Student: A tryptophan stands out on one helix of this target, with another a turn further along. The protein is an antitoxin Xre/MbcA/ParS-like toxin-binding domain-containing protein from Betaproteobacteria, and the binder is an antibody Fv.

The target sequence: MVGSELIVQRVEGKLAKKHSIRAQAEADLLRLIEKIIQESGDAESFNASAWLKRWLAAPNPALNAATPNSYMGTKEGRSLVAGLLEKMQSGAFA

The starting Fv: VH: DVQLVESGGGLVQPGGSRKLSCAASGFTKKKLHMHWVRQAPEKGLEWVAYINYDGSQKYYADTVKGRFTISRDNPKNTLFLQMTSLRSEDTAMYYCARDLFNIEVGQHYMDVWGAGTTVTVSS VL: DIQLTQSPASLAVSLGQRVTISCRASESIETSFGNSLQWYQQKPGQPPKLLIYAASNLHSGVPARFSGSGSGTDFSLNIHPVEEDDIAMYFCQQERNLIATFGGGTKLEIK

Predicted structure:
Amino acid sequence: MVGSELIVQRVEGKLAKKHSIRAQAEADLLRLIEKIIQESGDAESFNASAWLKRWLAAPNPALNAATPNSYMGTKEGRSLVAGLLEKMQSGAFA
Amino acid sequence: DVQLVESGGGLVQPGGSRKLSCAASGFTKKKLHMHWVRQAPEKGLEWVAYINYDGSQKYYADTVKGRFTISRDNPKNTLFLQMTSLRSEDTAMYYCARDLFNIEVGQHYMDVWGAGTTVTVSS
Amino acid sequence: DIQLTQSPASLAVSLGQRVTISCRASESIETSFGNSLQWYQQKPGQPPKLLIYAASNLHSGVPARFSGSGSGTDFSLNIHPVEEDDIAMYFCQQERNLIATFGGGTKLEIK
């Protein structure tokens, strides 16, 4: 491979890995939501996937009006976002 | 259908003790967060205590702190309120109520109530 | 603890009229997701019944003539048109941080 083609392949590989990590993180959040609904709520017609999509995209006061989506690029940010969902169930909002 | 049934009320002397029970049914595979709420004769509602689904969080009103203990037996789907050092001002109808967490609004509220059990503290 | 002050303490109105009941909190009950303010109806000899949750959401099975509004420290329950079945006590309740308090109640009567 010539140098410019190798660089393009490395960037494409890194982007694909980021998308896979992100997709797995969203699947983990979806499982957390489904667990919360089973434990606490009436889930008869609740669409967890659609709700999560909206919630991730919406400004969140606990994040100083940043979106949860803006935190999903790092391991620390993904842990913060999962923690917000868990606090919703426990009622620990100060 | 979901149902809460309180029991264990009755007449008790000042300084006495009483343990109330609340039996829950119809809450299939849902974790129950619960409150006790009381209402003295001809008076308003007064929150007494909260317990979360596994008993790891408990909160009490200042008026009962140190005298009342909320607890639960999850295998039996039963909530308890152990009352000690009872006073005449503890005379009330005692309700248990389910605390529902609604993820869509991110809020808790008491959506199911029992019919209550009466505790009368008099000599 | 957060104190809730309801007004009026009692009122009597004619059938078909509008009723507004006020609830004021001693400090904001707003959370990251909204306001932790509920309204309950209690008829004589019965347990309380949930009407409104999270300030403005109508609980399942509650007639549309009930509505809630407000935020922060100031909230209202509105009933329009008032029907005979609405004779009851009405209580607001907050549950911020799962430490609940109730307002003192409002007695609604029909003239």
């Amino acid at each position: 491979m010539v140098g410019s083609e190798l660089i393009v392949q490395r960037v494409e590989g890194k982007l694909a890995k980021k998308h896979s990590i992100r997709a797995q993180a969203e699947a983990d959040l979806l499982r957390l939501i489904e667990k919360i609904i089973q434990e606490s709520g009436d889930a008869e017609s609740f669409n967890a996937s659609a709700w999560l999509k909206r919630w991730l995209a919406a400004p969140n006061p606990a994040l100083n009006a940043a979106t949860p989506n803006s935190y999903m690029g790092t391991k620390e940010g993904r842990s913060l976002v999962a923690g917000l969902l868990e606090k919703m169930q426990s009622g620990a909002f100060a | 259908d979901v149902q809460l049934v309180e029991s264990g009320g009755g007449l008790v002397q000042p300084g006495g003790s009483r343990k109330l029970s609340c039996a829950a049914s119809g809450f299939t595979k849902k974790k129950l967060h619960m409150h006790w709420v009381r209402q003295a004769p001809e008076k308003g509602l007064e929150w007494v205590a909260y317990i979360n689904y596994d008993g790891s969080q408990k909160y009490y009103a200042d008026t009962v702190k140190g005298r009342f203990t909320i607890s639960r037996d999850n295998p039996k789907n039963t909530l308890f309120l152990q009352m000690t050092s009872l006073r005449s001002e503890d005379t009330a109808m005692y309700y248990c109520a389910r605390d529902l967490f609604n993820i869509e609004v991110g809020q808790h509220y008491m959506d199911v109530w029992g019919a209550g059990t009466t505790v009368t503290v008099s000599s | 603890d957060i104190q809730l002050t309801q007004s009026p303490a009692s009122l009597a109105v004619s059938l078909g009229q509008r009723v507004t009941i006020s609830c004021r909190a001693s400090e904001s009950i707003e959370t990251s997701f909204g306001n932790s303010l509920q309204w309950y109806q209690q008829k004589p000899g019965q347990p309380p019944k949930l009407l409104i949750y999270a300030a403005s959401n109508l609980h399942s099975g509650v007639p549309a003539r009930f509505s809630g509004s407000g935020s922060g420290t100031d909230f209202s329950l509105n009933i329009h048109p008032v029907e005979e079945d609405d004779i009851a006590m009405y209580f607001c309740q907050q549950e911020r941080n799962l430490i609940a308090t109730f307002g003192g109640g409002t007695k609604l009567e029909i003239k």

Tutor: That tryptophan is W51, and its neighbour is W55. Target residues go unprefixed, while H: and L: mark the heavy and light chains, each numbered sequentially. All structures and outcomes here are computed, so real binding may differ. The starting Fv has no reliable predicted placement on the target.

Student: What does H:I103S+L:S32N+L:F33W do?

Tutor: It ranks worse than the start, which remains the running best. CDR-H3 loses a hydrophobic side chain and CDR-L1 gains bulk, but neither design docks convincingly, so contacts offer no explanation.

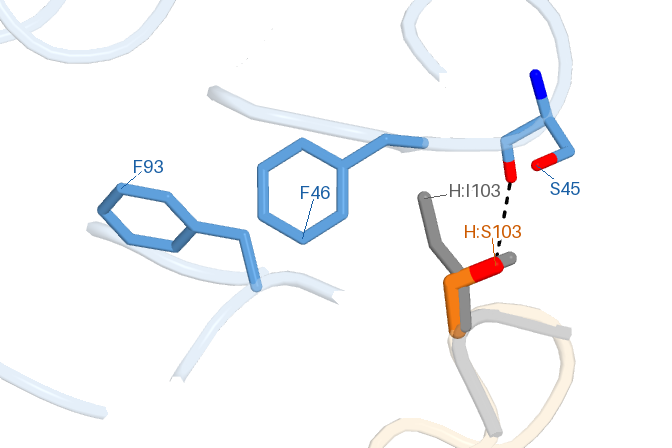
H:I103S near S45, F46 and F93, with the earlier binder overlaid on the new pose; close-ups show old side chains gray, new ones orange and target residues blue. Dashes in these pictures mark polar contacts in a single prediction; the text goes by what most predictions agree on, which may be fewer bonds.

Student: And H:K30S+H:N102S?

Tutor: Predicted affinity is far higher, and this mutant becomes the running best. A credible pose appears, with H:S30 in CDR-H1 grazing Q38 and G41, and H:S102 in CDR-H3 making no consistent contact. Shorter side chains may let the loops settle against the target, but neither edit can be credited alone.

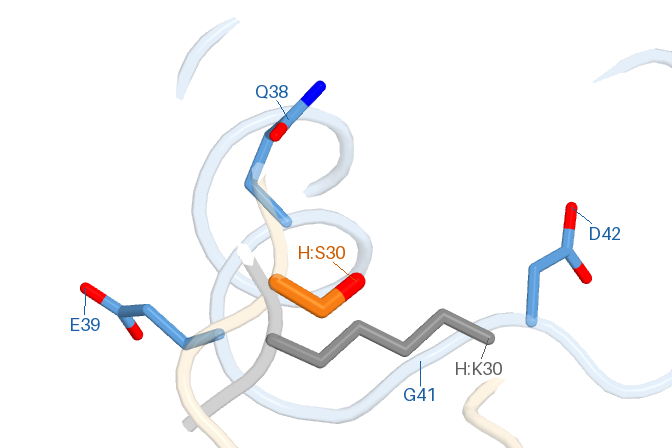
H:K30S with target residues Q38, E39, G41 and D42.

Student: What about H:L100P+H:E104V+L:L98K?

Tutor: It ranks far worse than the running best. H:V104 extends the glutamate's F46 contact to I37 and W51. However, proline at H:100 only brushes G41, where leucine rested against G41 and D42, and lysine at L:98 in CDR-L3 gives up the packing on G91. The pose moves, and although CDR-H1 gains contacts around E39, the hydrogen bonds from H:H33 to S40 and H:Y53 to E39 disappear. Extra hydrophobic contact apparently cannot offset those losses.

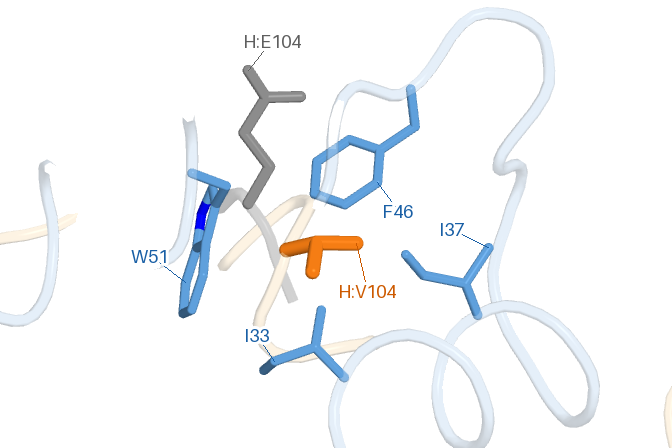
H:E104V with target residues I33, I37, F46 and W51.

Student: How does H:K29R+H:S30G+L:L98Y fare?

Tutor: It underperforms badly in silico and has no dependable pose. H:K29 and H:S30 only skimmed the target near Q38, while L:L98 lay against G91. Glycine could loosen CDR-H1, or tyrosine could fit poorly beside G91, but the edits cannot be separated.

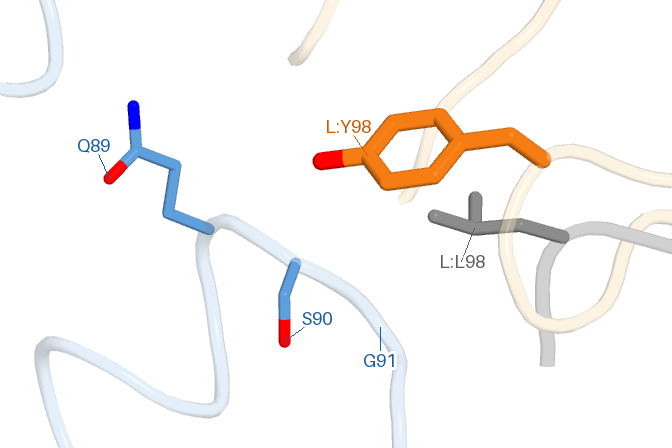
L:L98Y with target residues Q89, S90 and G91.

Student: What happens with H:K29A+L:N97S?

Tutor: Predicted affinity is far lower, and the docking becomes uncertain. H:K29 made only a glancing contact with Q38, as did L:N97 with G91 and F93. Such light contacts do not explain so large a drop.

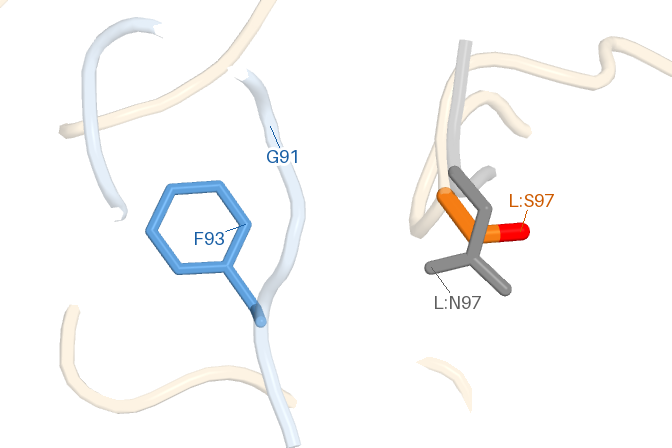
L:N97S with target residues G91 and F93.

Student: And H:H33Q+L:F33Y?

Tutor: This mutant is superior by the score and takes over as the running best. Glutamine in CDR-H1 keeps the histidine's packing and hydrogen bond with S40 and also reaches its backbone. In CDR-L1, phenylalanine lay against L84, M88 and F93; tyrosine retains M88 and hydrogen-bonds to the L84 backbone. The new polar contacts plausibly outweigh the lost packing, which includes H:I103 against I36.

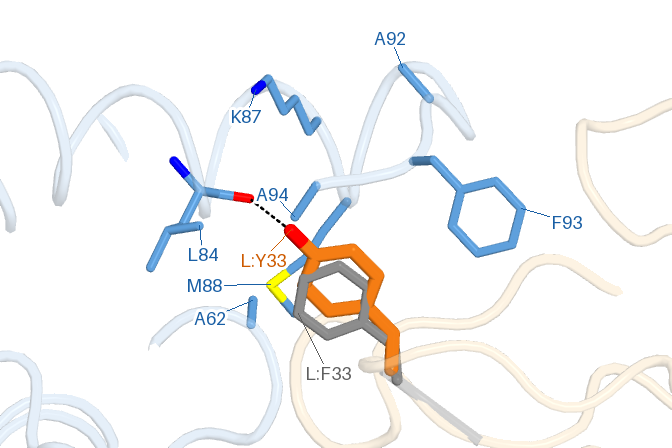
L:F33Y with target residues A62, L84, K87, M88, A92, F93 and A94.

Student: What does H:Y53D+H:L100N+H:I103L give?

Tutor: It ranks worse than the running best. H:Y53 in CDR-H2 packed against and hydrogen-bonded to E39, whereas aspartate makes no lasting contact, perhaps repelled by the like charge. H:N100 hardly reaches G41. H:L103 keeps I33, F46 and W51 and adds M88, and CDR-H3 gains hydrogen bonds around G41 and D42. But H:L32 and H:Q33 lose contacts with S40, so CDR-H3 seems to gain at the expense of the other heavy loops.

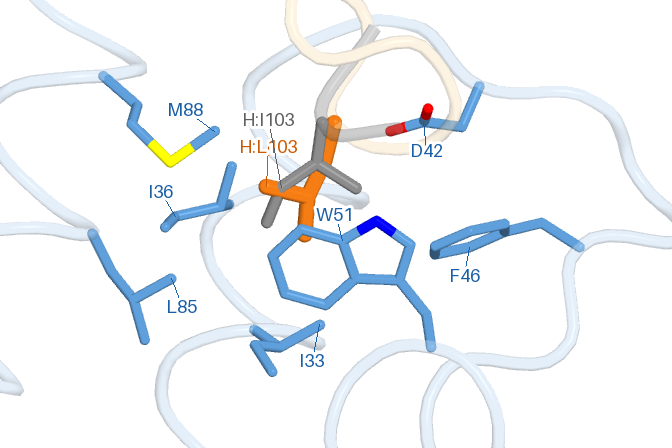
H:I103L with target residues I33, I36, D42, F46, W51, L85 and M88.

Student: What about H:Q57K+H:L100D+H:G106P?

Tutor: Predicted affinity is much lower, with no trustworthy pose. H:Q57 had hydrogen-bonded to the S90 backbone, H:L100 had covered G41 and D42, and H:G106 had grazed M88. Aspartate beside D42 invites repulsion and proline restricts the CDR-H3 backbone, though either explanation is inference.

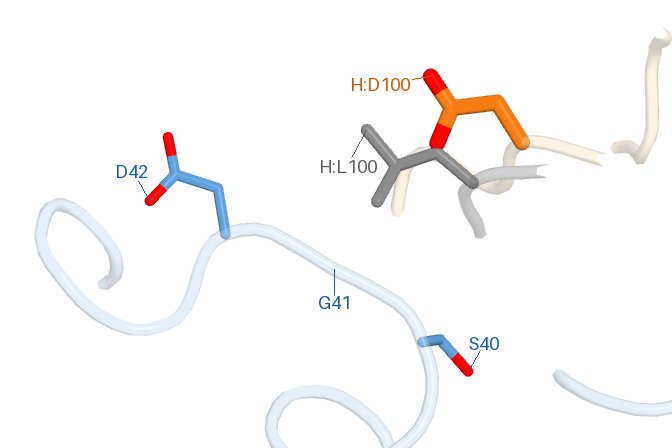
H:L100D with target residues S40, G41 and D42.

Student: And H:Y53R+H:F101Y?

Tutor: It is far inferior by the score, and no clear placement survives. Arginine might seem to suit E39, but it replaces a tyrosine already packed and bonded there. H:F101 nestled among I36, S40, M88 and Q89, its backbone bonded to that of S40. An added hydroxyl may be hard to accommodate in that space, although this pair cannot establish it.

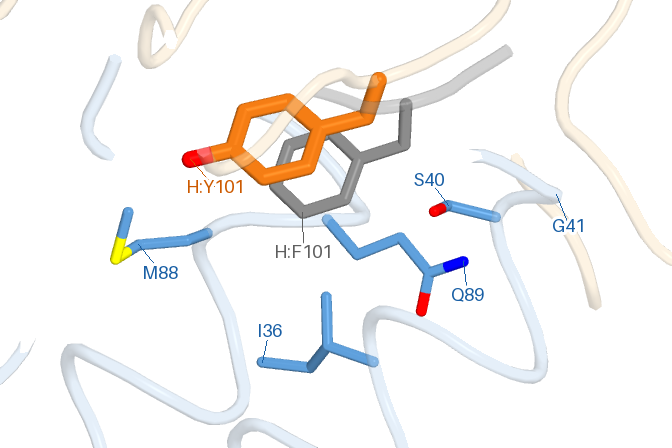
H:F101Y with target residues I36, S40, G41, M88 and Q89.

Student: How does H:L100K+L:L98Y compare?

Tutor: It underperforms the running best in silico. Lysine lies against D42 without forming a salt bridge and loses the leucine's G41 contact. Tyrosine leans on S90 instead of G91. The hydrogen bonds from H:Q57 to the S90 backbone and L:Y33 to the L84 backbone also go, suggesting a disturbed fit along that end of the target.

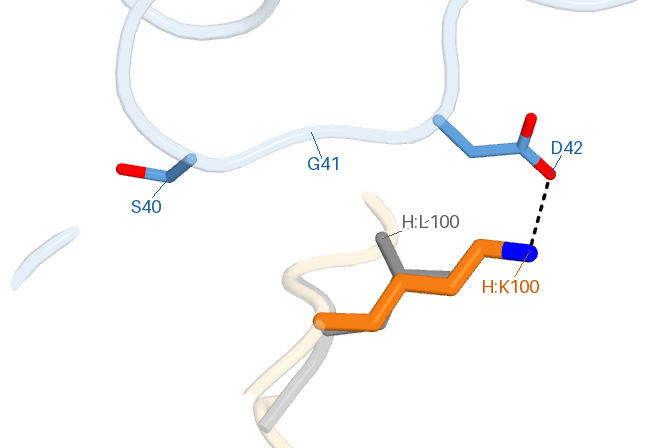
H:L100K with target residues S40, G41 and D42.

Student: What comes of H:L100N+H:E104R+L:Y33P?

Tutor: Predicted affinity is higher, making this the running best. Arginine keeps the glutamate's F46 contact, forms a salt bridge with E44 and hydrogen-bonds to W51 through its backbone. Positive charge plausibly suits this acidic loop. H:N100 gives up packing on D42 but bonds to the G41 backbone, and L:P33 trades L84 and M88 for W51. The pose changes too: H:Q33 leaves S40, while H:K29 bonds to the backbones of I37 and S40. H:L100N also appeared in a mutant that ranked worse, so the gain belongs to the combination.

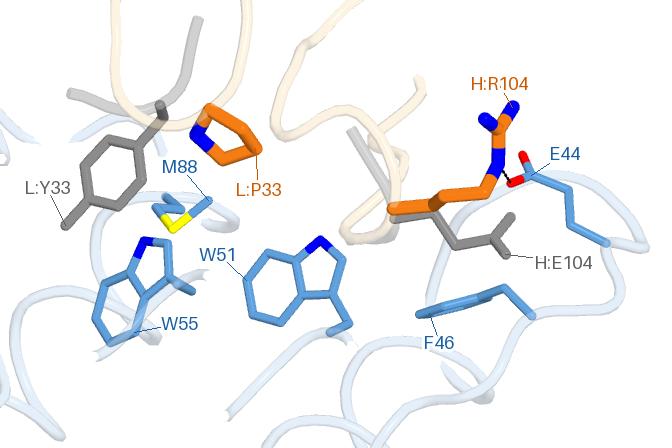
L:Y33P and H:E104R with E44, F46, W51, W55 and M88, the earlier binder overlaid on the new pose.

Student: And H:Y50L+H:D111N+L:L98Y?

Tutor: It ranks far worse than the running best. Leucine lacks the hydroxyl with which H:Y50 in CDR-H2 bonded to the S90 backbone, and it loses steady contact. H:D111N removes a negative charge near D42, but any relief is evidently outweighed. L:Y98 again moves from G91 to S90, and H:K29 loses its hold on I37, E39 and S40. Every mutant containing L:L98Y has fared worse, though always alongside other edits.

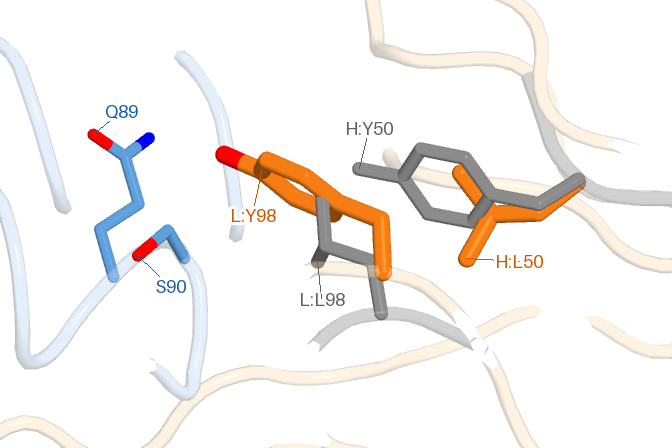
L:L98Y and H:Y50L with Q89 and S90, the earlier binder overlaid on the new pose.

Student: What about H:I103G+H:H108K+H:Y109T?

Tutor: Predicted affinity falls steeply, and the pose is no longer credible. H:I103 sat in a hydrophobic pocket of I33, I36, I37, F46, W51 and M88, which glycine cannot fill. H:H108 bonded to the backbones of M88 and Q89, and H:Y109 to D42. Several CDR-H3 anchors change together, so their shares of the loss are unknown.

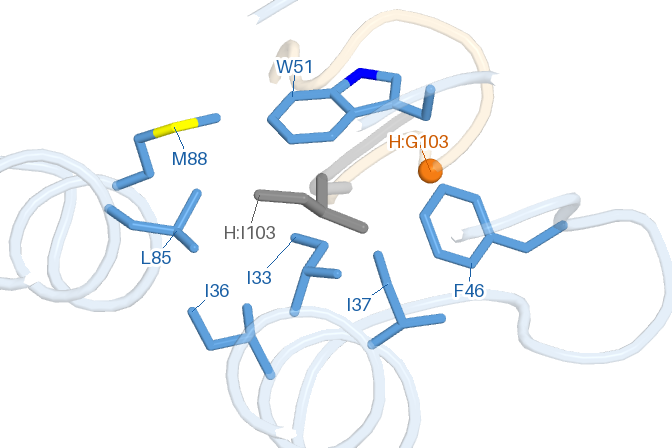
H:I103G with target residues I33, I36, I37, F46, W51, L85 and M88.

Student: How does H:S30N+H:I103L+L:N97P do?

Tutor: It is much inferior by the score. Leucine stays in the pocket but loses I36, M88 and the backbone hydrogen bond to W51. It did reach M88 in the earlier pose, so its fit seems to depend on context. H:N30 only skims E39, whose backbone paired with that of H:S30, and neighbouring H:K31 and H:L32 lose contacts too. L:P97 remains peripheral, like the asparagine. A loosened CDR-H1 may matter as much as the pocket.

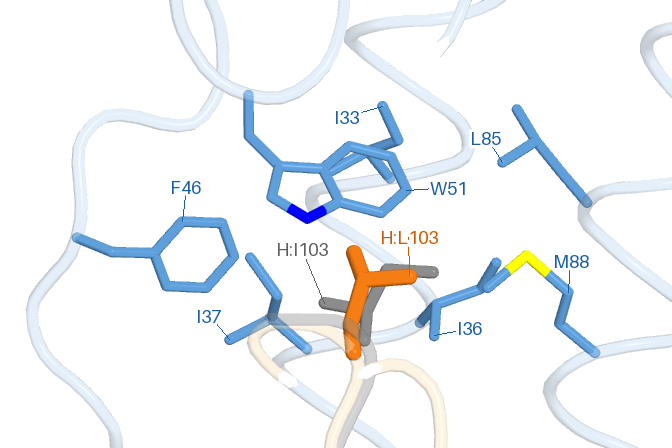
H:I103L with target residues I33, I36, I37, F46, W51, L85 and M88.

Student: And H:Q57Y+H:N100K+H:F101Q?

Tutor: It ranks far worse, without a convincing pose. Glutamine replaces the H:F101 ring that lay against I36, M88 and Q89, probably a poor trade on a largely nonpolar surface. The edits also replace H:N100, which bonded to G41, and H:Q57, which rested on A92.

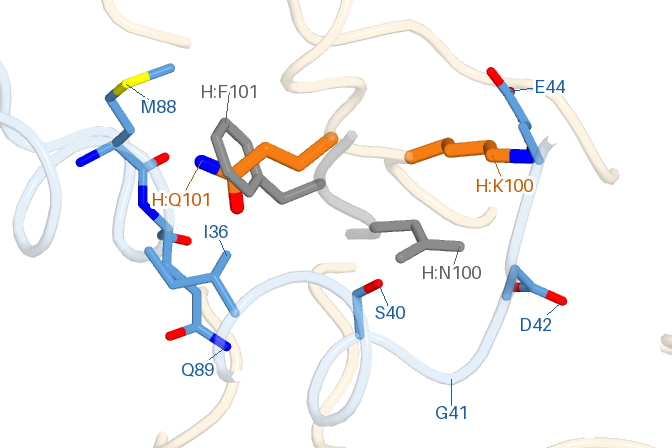
H:F101Q and H:N100K with target residues I36, S40, G41, D42, E44, M88 and Q89.

Student: What does H:Y59M+H:I103A+L:S32R do?

Tutor: It underperforms heavily in silico, and its placement is unresolved. Alanine would leave much of the H:I103 pocket empty. Arginine might crowd the spot where L:S32 touched N60 and bonded to W55 through its backbone. H:Y59 had no stable target contact to lose.

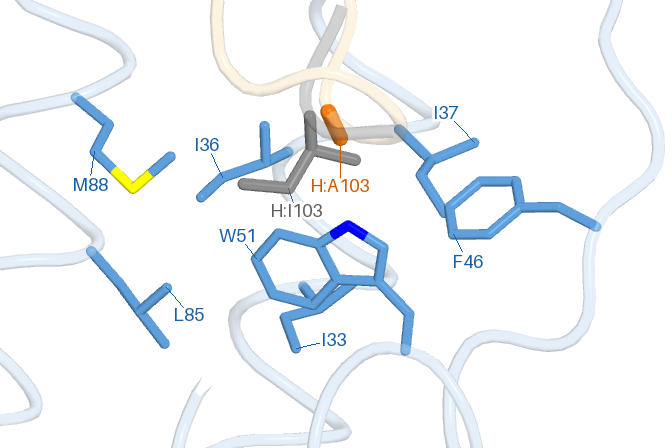
H:I103A with I33, I36, I37, F46, W51, L85 and M88, the mutant overlaid on the earlier design's pose.

Student: Which design is best overall?

Tutor: The one carrying H:K30S+H:H33Q+H:L100N+H:N102S+H:E104R+L:F33P, with L:33 reaching proline by way of tyrosine. It ranks far better than the start, and its interface is predicted with confidence.

Its sequence: VH: DVQLVESGGGLVQPGGSRKLSCAASGFTKSKLQMHWVRQAPEKGLEWVAYINYDGSQKYYADTVKGRFTISRDNPKNTLFLQMTSLRSEDTAMYYCARDNFSIRVGQHYMDVWGAGTTVTVSS VL: DIQLTQSPASLAVSLGQRVTISCRASESIETSPGNSLQWYQQKPGQPPKLLIYAASNLHSGVPARFSGSGSGTDFSLNIHPVEEDDIAMYFCQQERNLIATFGGGTKLEIK

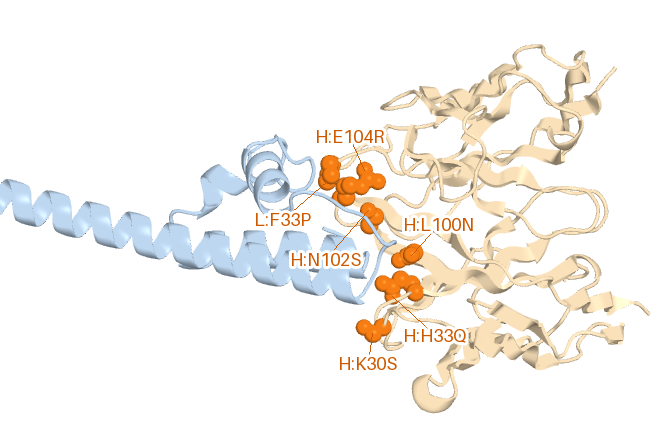
The final complex, with the target pale blue, the binder pale orange and side chains that differ from the start as orange spheres.

Student: So what does this target want from a binder?

Tutor: The predictions favor a hydrophobic centre on CDR-H3, with isoleucine at H:103 in the pocket beside W51 and phenylalanine at H:101 against I36, M88 and Q89. The acidic loop suits arginine at H:104 and serine at H:102 for E44, tyrosine at H:109 for D42, and asparagine at H:100 for the G41 backbone. In CDR-H1, they favor serine at H:30 between lysines that engage I37 through G41.

The backbone from M88 to S90 takes hydrogen bonds from H:Q33, H:Y50 and H:H108. The light chain contributes serine at L:32 by W55, proline at L:33 on W51 and leucine at L:98 on G91.

The predictions argue against shrinking or reshaping H:I103, making H:101 more polar, enlarging L:98, placing new acidic residues near E39 or D42, and giving up CDR-H1 contacts for gains elsewhere. Since every mutant combines edits, these preferences are surer as a pattern than at any single position.